The binder covered a patch of β-strands and an adjoining loop on its target, a DUF2917 family protein from Betaproteobacteria. The strands presented tryptophans and aliphatic side chains among a few polar groups, while the loop was rich in acidic residues.

Target sequence: MSTCREMTLRDGEILSLSHARGREITVLAGRLWITEEASNDDVWLEAGQHANLSGDGLAVIESVGASCVEIH

Starting binder, a nanobody (VHH): QVQLVESGGGLVQPGGSLRLSCAASGIISRILRMGWYRQAPGKQRELVARSKKSGNAYYADSVKGRFTISRDNDKSTVYLQMNSLKPEDTAVYYCNILYVDAYTEGASISWGQGTQVTVSS

In silico complex, binder last:
């Protein structure tokens, strides 16, 4: 992860996004578990996958292992 | 700032049942997700179950059909009902919560101290 030019997250590190609707999360390396306050289902992302956040409210991204992520 | 207290662990024979409880206290705006993990000696801590709001849960394959996570919304307490226990379920069980801090309105994770479950004849 030391070569990641985007955002690096350590194992277990979380990132909170308020007003997340319309944002896109792309996993460049590692894995993420995403919990949206407005959603009943969580999202599991592997490297190379993406998710579009659609809910009003808080979105919480949790890194599983070290990860490199891109947020648009 | 948030404290979690697990209880309900103990020694039980194979095939038996235990119900674990985890009570959260502190200044919490809202709880987003609650989960149970376990760690056996010499192994990494593994996810056992996660609950978001009532009714939506994820389970490890090794416990599906035997364990049920549930939540008491009024008391900020999460439970793990463990049925048909096997020696392989022996571990220290930890709860955690993902919550919104009432002061910062940011998300945080807190862990409990653990409760021992031993399944042996």
């Amino acid at each position: 992860m030391s070569t990641c030019r985007e955002m690096t997250l350590r194992d277990g590190e979380i990132l909170s996004l308020s007003h997340a609707r319309g944002r896109e999360i792309t996993v460049l390396a590692g894995r993420l578990w995403i919990t949206e306050e407005a959603s009943n289902d969580d999202v599991w992302l592997e490297a190379g996958q993406h998710a579009n956040l659609s809910g009003d409210g808080l979105a919480v991204i949790e890194s599983v292992g070290a990860s490199c992520v891109e947020i648009h | 700032q948030v404290q979690l207290v697990e209880s309900g662990g103990g020694l039980v024979q194979p095939g038996g049942s235990l119900r674990l409880s985890c009570a959260a206290s502190g200044i919490i705006s809202r709880i987003l997700r609650m989960g149970w993990y376990r760690q056996a000696p010499g192994k990494q801590r593994e996810l056992v179950a996660r609950s978001k709001k009532s009714g939506n849960a994820y389970y490890a394959d090794s416990v599906k059909g035997r364990f049920t996570i549930s939540r008491d919304n009024d008391k900020s307490t999460v439970y793990l009902q463990m049925n048909s226990l096997k020696p392989e379920d022996t571990a220290v069980y930890y709860c955690n919560i993902l919550y919104v801090d009432a002061y910062t309105e940011g998300a945080s994770i807190s862990w409990g101290q653990g409760t021992q479950v031993t399944v042996s004849s």

Numbering runs sequentially along each chain and follows no antibody scheme. The target's strands contributed Ile14, Ser16, Trp33, Thr35, Glu36, Trp44, Leu58, Val60 and Glu62, and its loop Glu37, Ser39, Asn40, Asp41 and Asp42. A script chose the edits, making each variant from the current lead, the best design up to that point. All structures and effects on binding are a prediction model's presumably reasonable guesses, not measurements.

## Variant 1: L98V

L98V, in CDR3, made the nanobody less likely to bind, by the model, and was dropped. Leu98 had rested against the target's Thr35 and Val60, whereas the shorter valine reached only Val60. The binder's Lys52 also lost its hydrogen bond to the backbone of target Glu36. Valine was probably too short to fill this space.

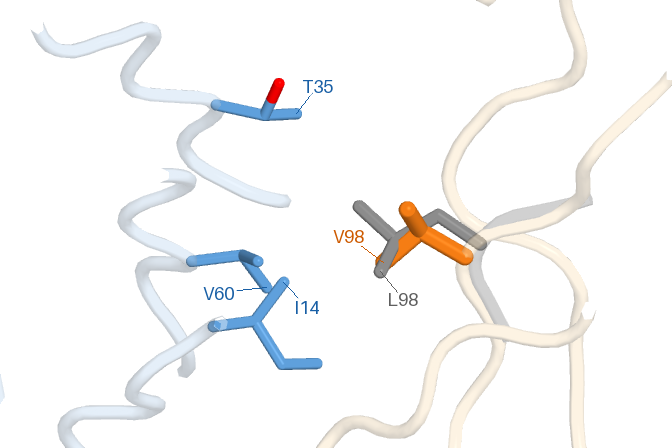
L98V beside target Ile14, Thr35 and Val60, with the old side chain in gray, the new one in orange and target residues in blue. Only one of the repeated predictions is pictured each time, with dashes for its possible hydrogen bonds; a bond that most other predictions lack is treated as absent in the text.

## Variant 2: A107V

With A107V, also in CDR3, the modelled interface deteriorated, and the starting design remained the current lead. Ala107 had touched target Val60 and hydrogen-bonded through its backbone to target Ser16. Valine spread across the target's Ile14, Ser16, Leu58 and Val60, but the backbone bond disappeared, as did the bond from binder Arg33 to target Thr35. The wider contact apparently did not make up for those losses.

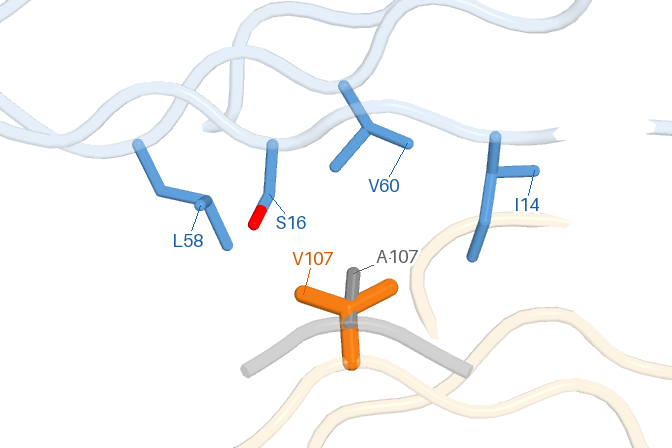
A107V with target Ile14, Ser16, Leu58 and Val60.

## Variant 3: R33Y+K52L+Y58K

R33Y+K52L+Y58K, spanning CDR1 and CDR2, left the nanobody about as likely to bind, by the model, and was not kept. Tyr33 hydrogen-bonded to target Glu62, replacing arginine's salt bridge there and its bond to Thr35. Leu52 gave up lysine's bonds to the target backbone at Glu36 and Ser39 and lay against Asp41 and Asp42. Lys58 formed salt bridges with those aspartates, whereas Tyr58 had touched target Trp33. Gains and losses may have cancelled, but the edits cannot be judged separately.

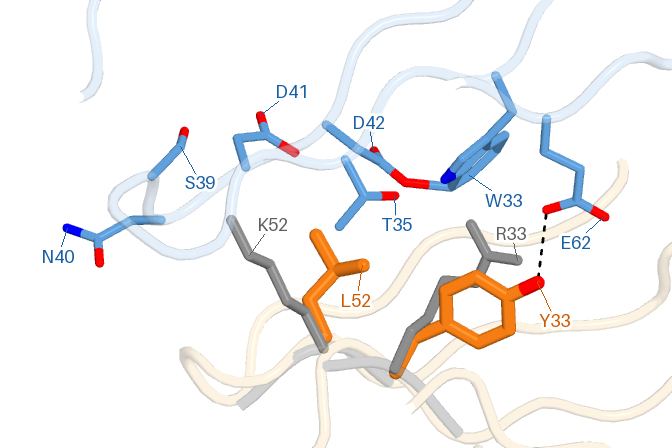
K52L and R33Y among target Trp33, Thr35, Asp41, Asp42 and Glu62.

## Variant 4: L32F

The modelled interface deteriorated with the CDR1 edit L32F, so leucine stayed. Leu32 had contacted target Glu37, and phenylalanine also reached Thr35, Leu58 and Val60. Meanwhile, binder Leu98 came away from target Thr35, and binder Lys52 lost its bond to the backbone of target Glu36. The rigid ring may have won its contacts at its neighbours' expense.

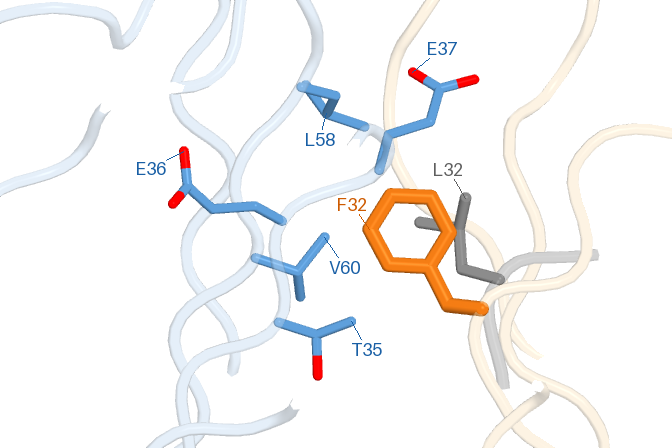
L32F near target Thr35, Glu37, Leu58 and Val60.

## Variant 5: L32I+L98W+A107L

Combining L32I+L98W+A107L left the modelled interface about as good as before, and the current lead stood. In CDR1, Ile32 extended from target Glu37 to Thr35, Leu58 and Val60. In CDR3, Trp98 exchanged target Thr35 for Ile14, while Leu107 gained target Leu58 and lost the backbone bond to Ser16. Both still touched target Val60, but binder Ile109 left Ile14. Hydrophobic contact seems to have been redistributed without net benefit.

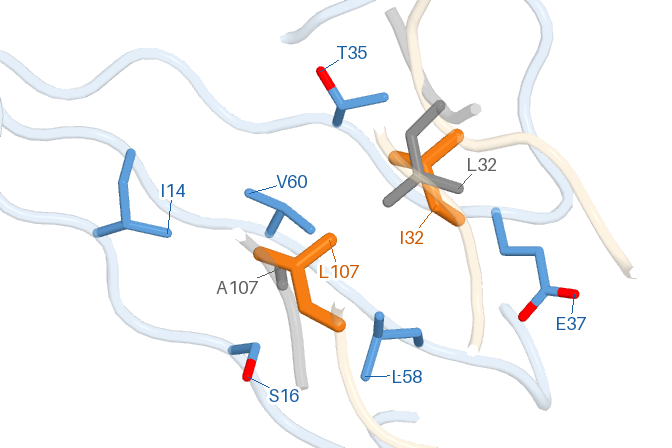
L32I and A107L with target Ser16, Thr35, Glu37, Leu58 and Val60.

## Variant 6: R50N

R50N, in CDR2, made the nanobody more likely to bind, by the model, and this variant became the current lead. Asn50 kept arginine's contact with target Trp33 but surrendered its salt bridge to Glu62. Binder Arg33 settled against target Trp33 as binder Tyr58 left it, and framework Leu47 reached target Trp44. Since Arg33 already paired with Glu62, a second arginine may have been redundant, and a neutral residue may have let its neighbours fit better.

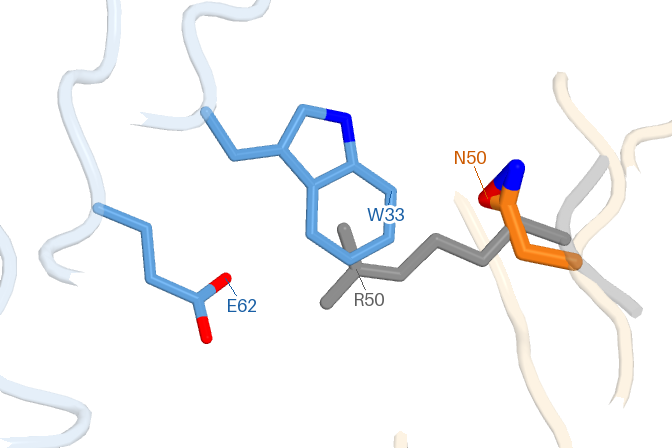
R50N beside target Trp33 and Glu62.

## Variant 7: K52R

The modelled interface improved with K52R, a CDR2 edit that was carried forward. In the R50N design, Lys52 had touched target Asn40, bonded to the backbone of Ser39 and formed a salt bridge with Asp42. Arginine retained the Ser39 and Asp42 interactions and, in place of Asn40, engaged the target's Thr35 and the backbone of Glu36. Binder Arg33 also came to lie against Thr35. The broad guanidinium group probably suited this site because it can serve backbone carbonyls and a carboxylate at once.

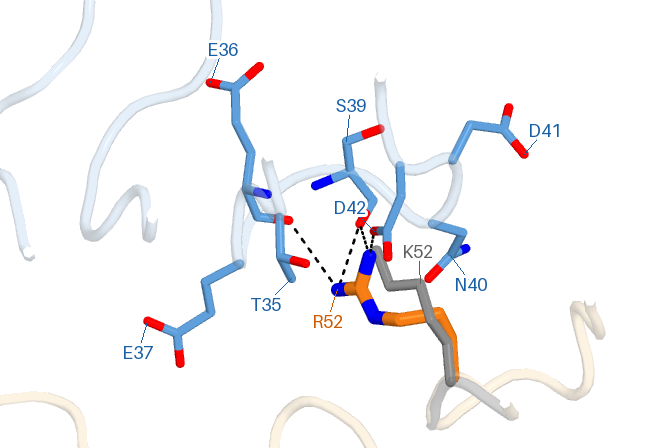
K52R among target Thr35, Glu36, Ser39, Asn40 and Asp42.

## Variant 8: S108A

After S108A, in CDR3, the nanobody was about as likely to bind, by the model, and serine was retained. Either side chain only grazed target Ile14. Binder Ile109 gained contact with target Glu62, while binder Ala107 lost its backbone bond to target Ser16. The serine hydroxyl appeared to contribute little.

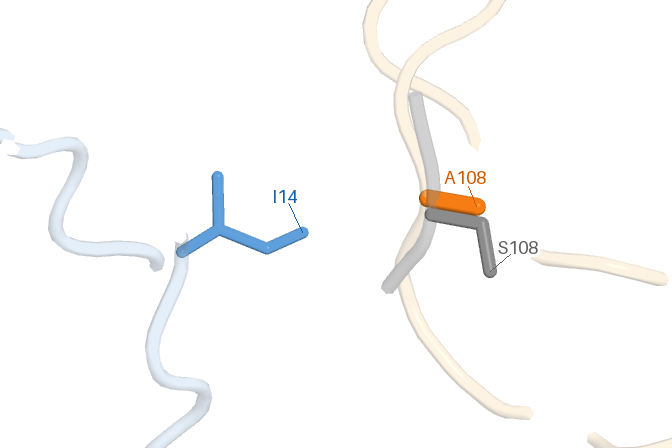
S108A next to target Ile14.

## Variant 9: K53S

K53S, in CDR2, made no appreciable difference to the modelled interface and was not adopted. Lys53 had bonded to the backbone of target Glu37 in the starting design, but it had no consistent partner in the current lead, and serine found none either. Binder Arg33 no longer pressed against target Thr35, evidently at little cost.

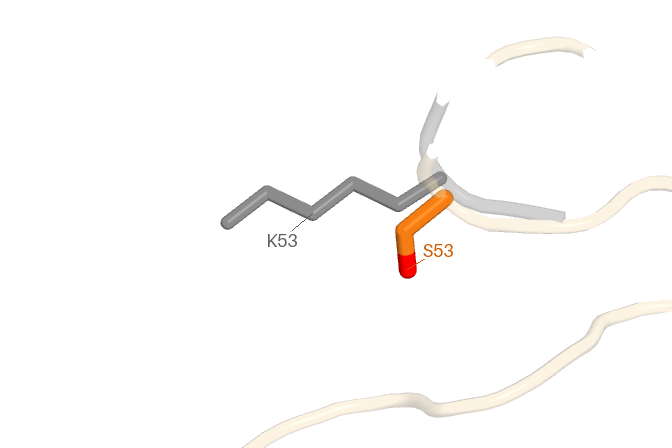
K53S, with no target residue close enough to be drawn.

## Variant 10: R52S

By the model, R52S made the nanobody far less likely to bind, and arginine stayed. Serine bonded only to the backbone of target Asn40, abandoning Thr35, Glu36, Ser39 and the Asp42 salt bridge. Binder Asn50 and Lys53 picked up hydrogen bonds to the target loop, but binder Ala107 lost its bond to target Ser16. A short, neutral side chain presumably could neither span the acidic loop nor balance its charge.

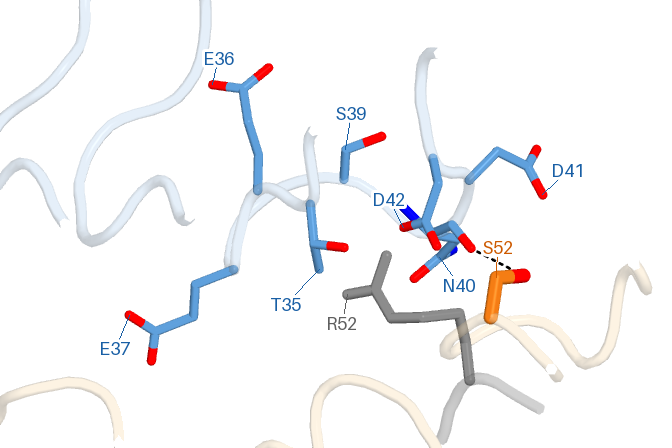
R52S with target Thr35, Glu36, Ser39, Asn40 and Asp42.

## Variant 11: S54D

The modelled interface held roughly steady with S54D, in CDR2, leaving the current lead in place. Ser54 had hydrogen-bonded to target Asn40, whereas aspartate simply leaned against it, and binder Arg52 lost contact with target Thr35. An added negative charge might be expected to hurt near an acidic loop, so this position may lie far enough toward the rim to tolerate one.

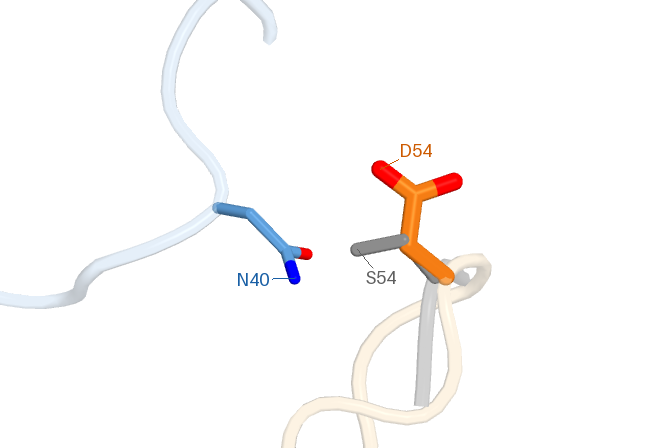
S54D beside target Asn40.

## Variant 12: L32Q

L32Q caused the modelled interface to deteriorate sharply and was discarded. Glutamine kept leucine's contact with target Glu37, added a hydrogen bond to it and reached Leu58. Elsewhere, binder Arg52 gained bonds to the target loop's backbone, but binder Arg30 no longer lay against Glu37, Leu98 left target Thr35, and Ala107 lost its bond to target Ser16. A polar amide may have been poorly suited to the edge of the hydrophobic patch, unsettling both CDR1 and CDR3.

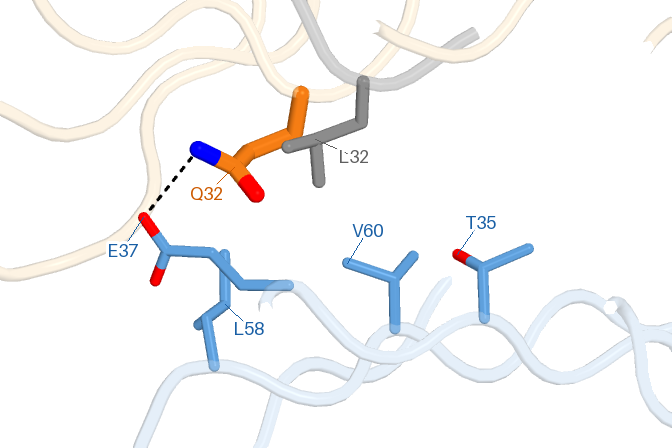
L32Q near target Thr35, Glu37, Leu58 and Val60.

## Variant 13: N50Y+Y58E+G106L

With N50Y+Y58E+G106L the nanobody became more likely to bind, by the model, and all three edits entered the current lead. In CDR2, Tyr50 kept asparagine's contact with target Trp33 and extended to Asp42, while neither Tyr58 nor Glu58 had a lasting target contact. In CDR3, Leu106 rested on target Ser16, which glycine had only brushed. Binder Arg33 eased away from target Thr35 but kept its hydrogen bond. Fuller packing by Tyr50 and Leu106 is a plausible explanation, although no edit was tested alone.

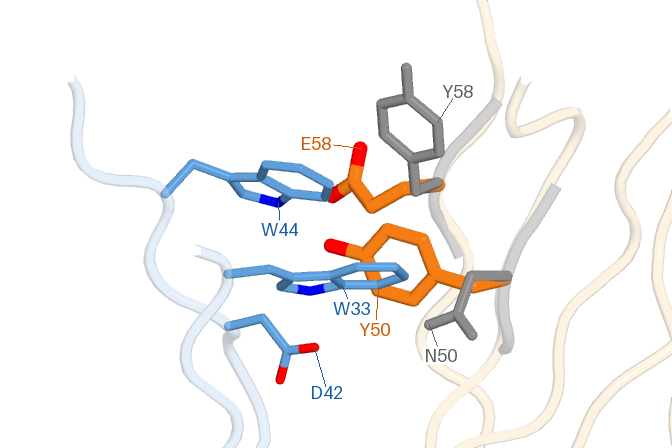
N50Y and Y58E with target Trp33, Asp42 and Trp44.

## Variant 14: R33N

The CDR1 edit R33N left the nanobody less likely to bind, by the model, and was not kept. Asparagine still touched target Trp33 but lost arginine's hydrogen bond to Thr35 and salt bridge with Glu62. The nanobody shifted on the surface: its Leu32 moved from target Glu37 to Val60, and its Arg52 replaced Leu47 against target Trp33 and Trp44. A long side chain able to reach Glu62 probably helped fix the orientation.

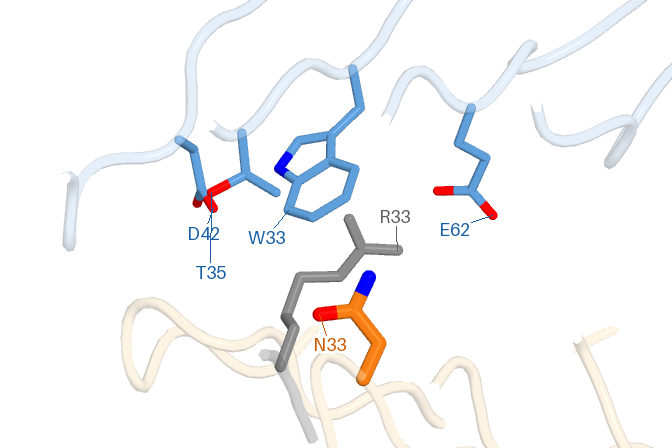
R33N among target Trp33, Thr35, Asp42 and Glu62.

## Variant 15: A107H

The modelled interface deteriorated greatly with A107H, so alanine remained. Histidine preserved the backbone bond to target Ser16 and the contact with Val60, and it added a side-chain bond to Ser16 and contact with Ile14 and Leu15. Binder Arg52 lost touch with target Thr35. These contacts do not explain so large a drop, though burying a polar ring among aliphatic residues may have been costly.

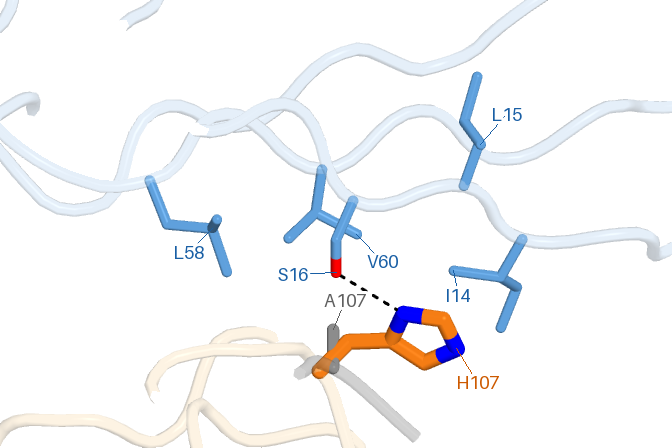
A107H beside target Ile14, Leu15, Ser16 and Val60.

## Variant 16: R33S+N56Y+L106P

R33S+N56Y+L106P, with an edit in each CDR, made binding far less likely, by the model, and was rejected. In the current lead, Arg33 engaged target Trp33, Thr35 and Glu62, Asn56 bonded to the backbone of target Asn40, and Leu106 covered target Ser16. The variant could not be placed reliably on the target, so its contacts are unknown. Losing Arg33 may have contributed, as R33N suggests, but the blame cannot be divided among the edits.

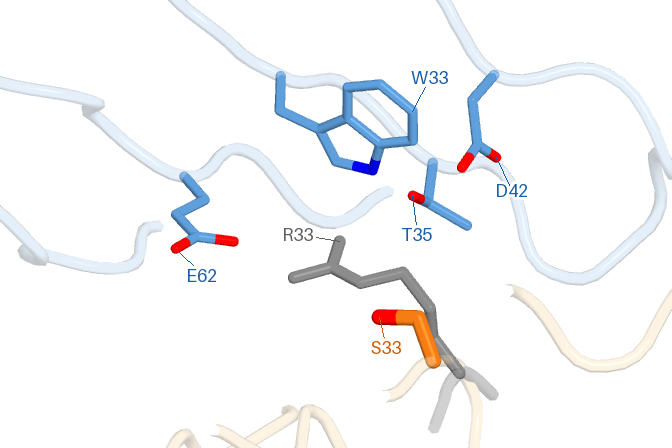
R33S with target Trp33, Thr35, Asp42 and Glu62.

## Variant 17: S108P

With S108P the modelled interface deteriorated severely, and the current lead was unchanged. Ser108 had only skimmed target Ile14, and proline made no stable contact, yet the whole nanobody moved. Its Arg30 and Leu32 left target Glu37 for Asn40 and Val60, respectively. Because alanine had been tolerated here, the likely cause lay in the backbone: proline restricts its angles and removes its amide hydrogen, which may have reshaped CDR3.

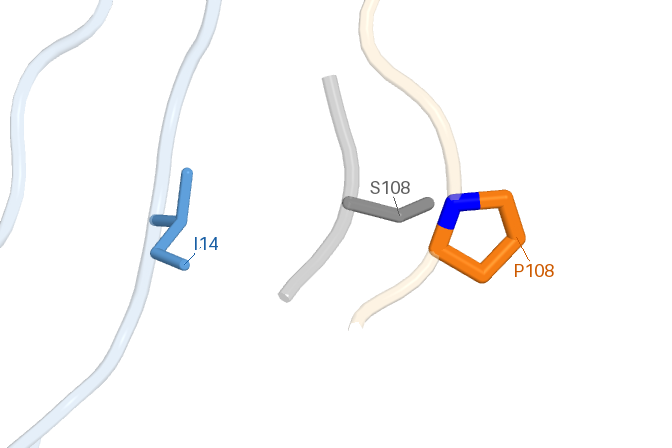
S108P next to target Ile14.

## The resulting design

The best design overall was variant 13, which differed from the start by R50Y+K52R+Y58E+G106L. By the model, it was far more likely to bind than the starting nanobody, and its interface was predicted with confidence.

Final sequence: QVQLVESGGGLVQPGGSLRLSCAASGIISRILRMGWYRQAPGKQRELVAYSRKSGNAEYADSVKGRFTISRDNDKSTVYLQMNSLKPEDTAVYYCNILYVDAYTELASISWGQGTQVTVSS

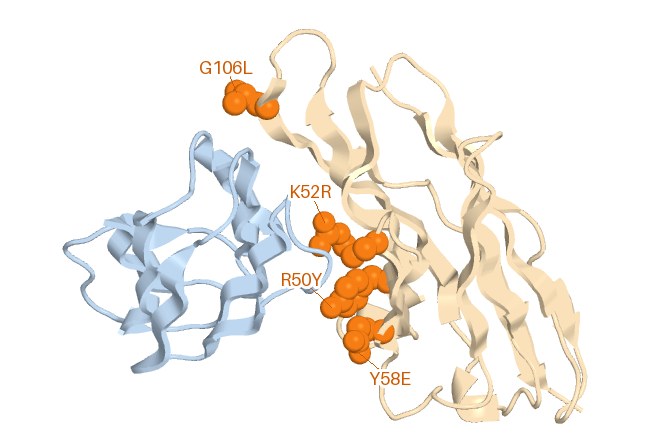
The whole final complex, with the target in pale blue, the binder in pale orange and side chains that differ from the start as orange spheres.

## What this target wants from a binder

The predictions favored long, positively charged side chains at particular acidic sites. Binder Arg52 paired with target Asp42 and bonded to the nearby backbone, while binder Arg33 tied together target Trp33, Thr35 and Glu62. Binder Arg30 paired with target Glu37, though it was never edited. At binder position 50, against target Trp33, a neutral residue was preferred: asparagine outdid arginine, and tyrosine was part of a further gain.

Across the strands and toward Glu37, the predictions favored aliphatic side chains of modest size. Binder Leu32 lay against target Glu37, Leu98 against Thr35 and Val60, Ala107 against Val60, and Ile109 against Ile14. Framework Leu47 covered the target's tryptophans. Binder Leu106 and Glu58 were supported only as part of a combination, and binder positions 53, 54 and 108 each tolerated a small replacement.

The predictions argued against short polar residues at binder positions 33 and 52, glutamine or phenylalanine at 32, valine at 98, valine or histidine at 107, and proline at 108. Extra contacts alone were a poor guide, since several side chains touched more of the target while the modelled interface as a whole deteriorated.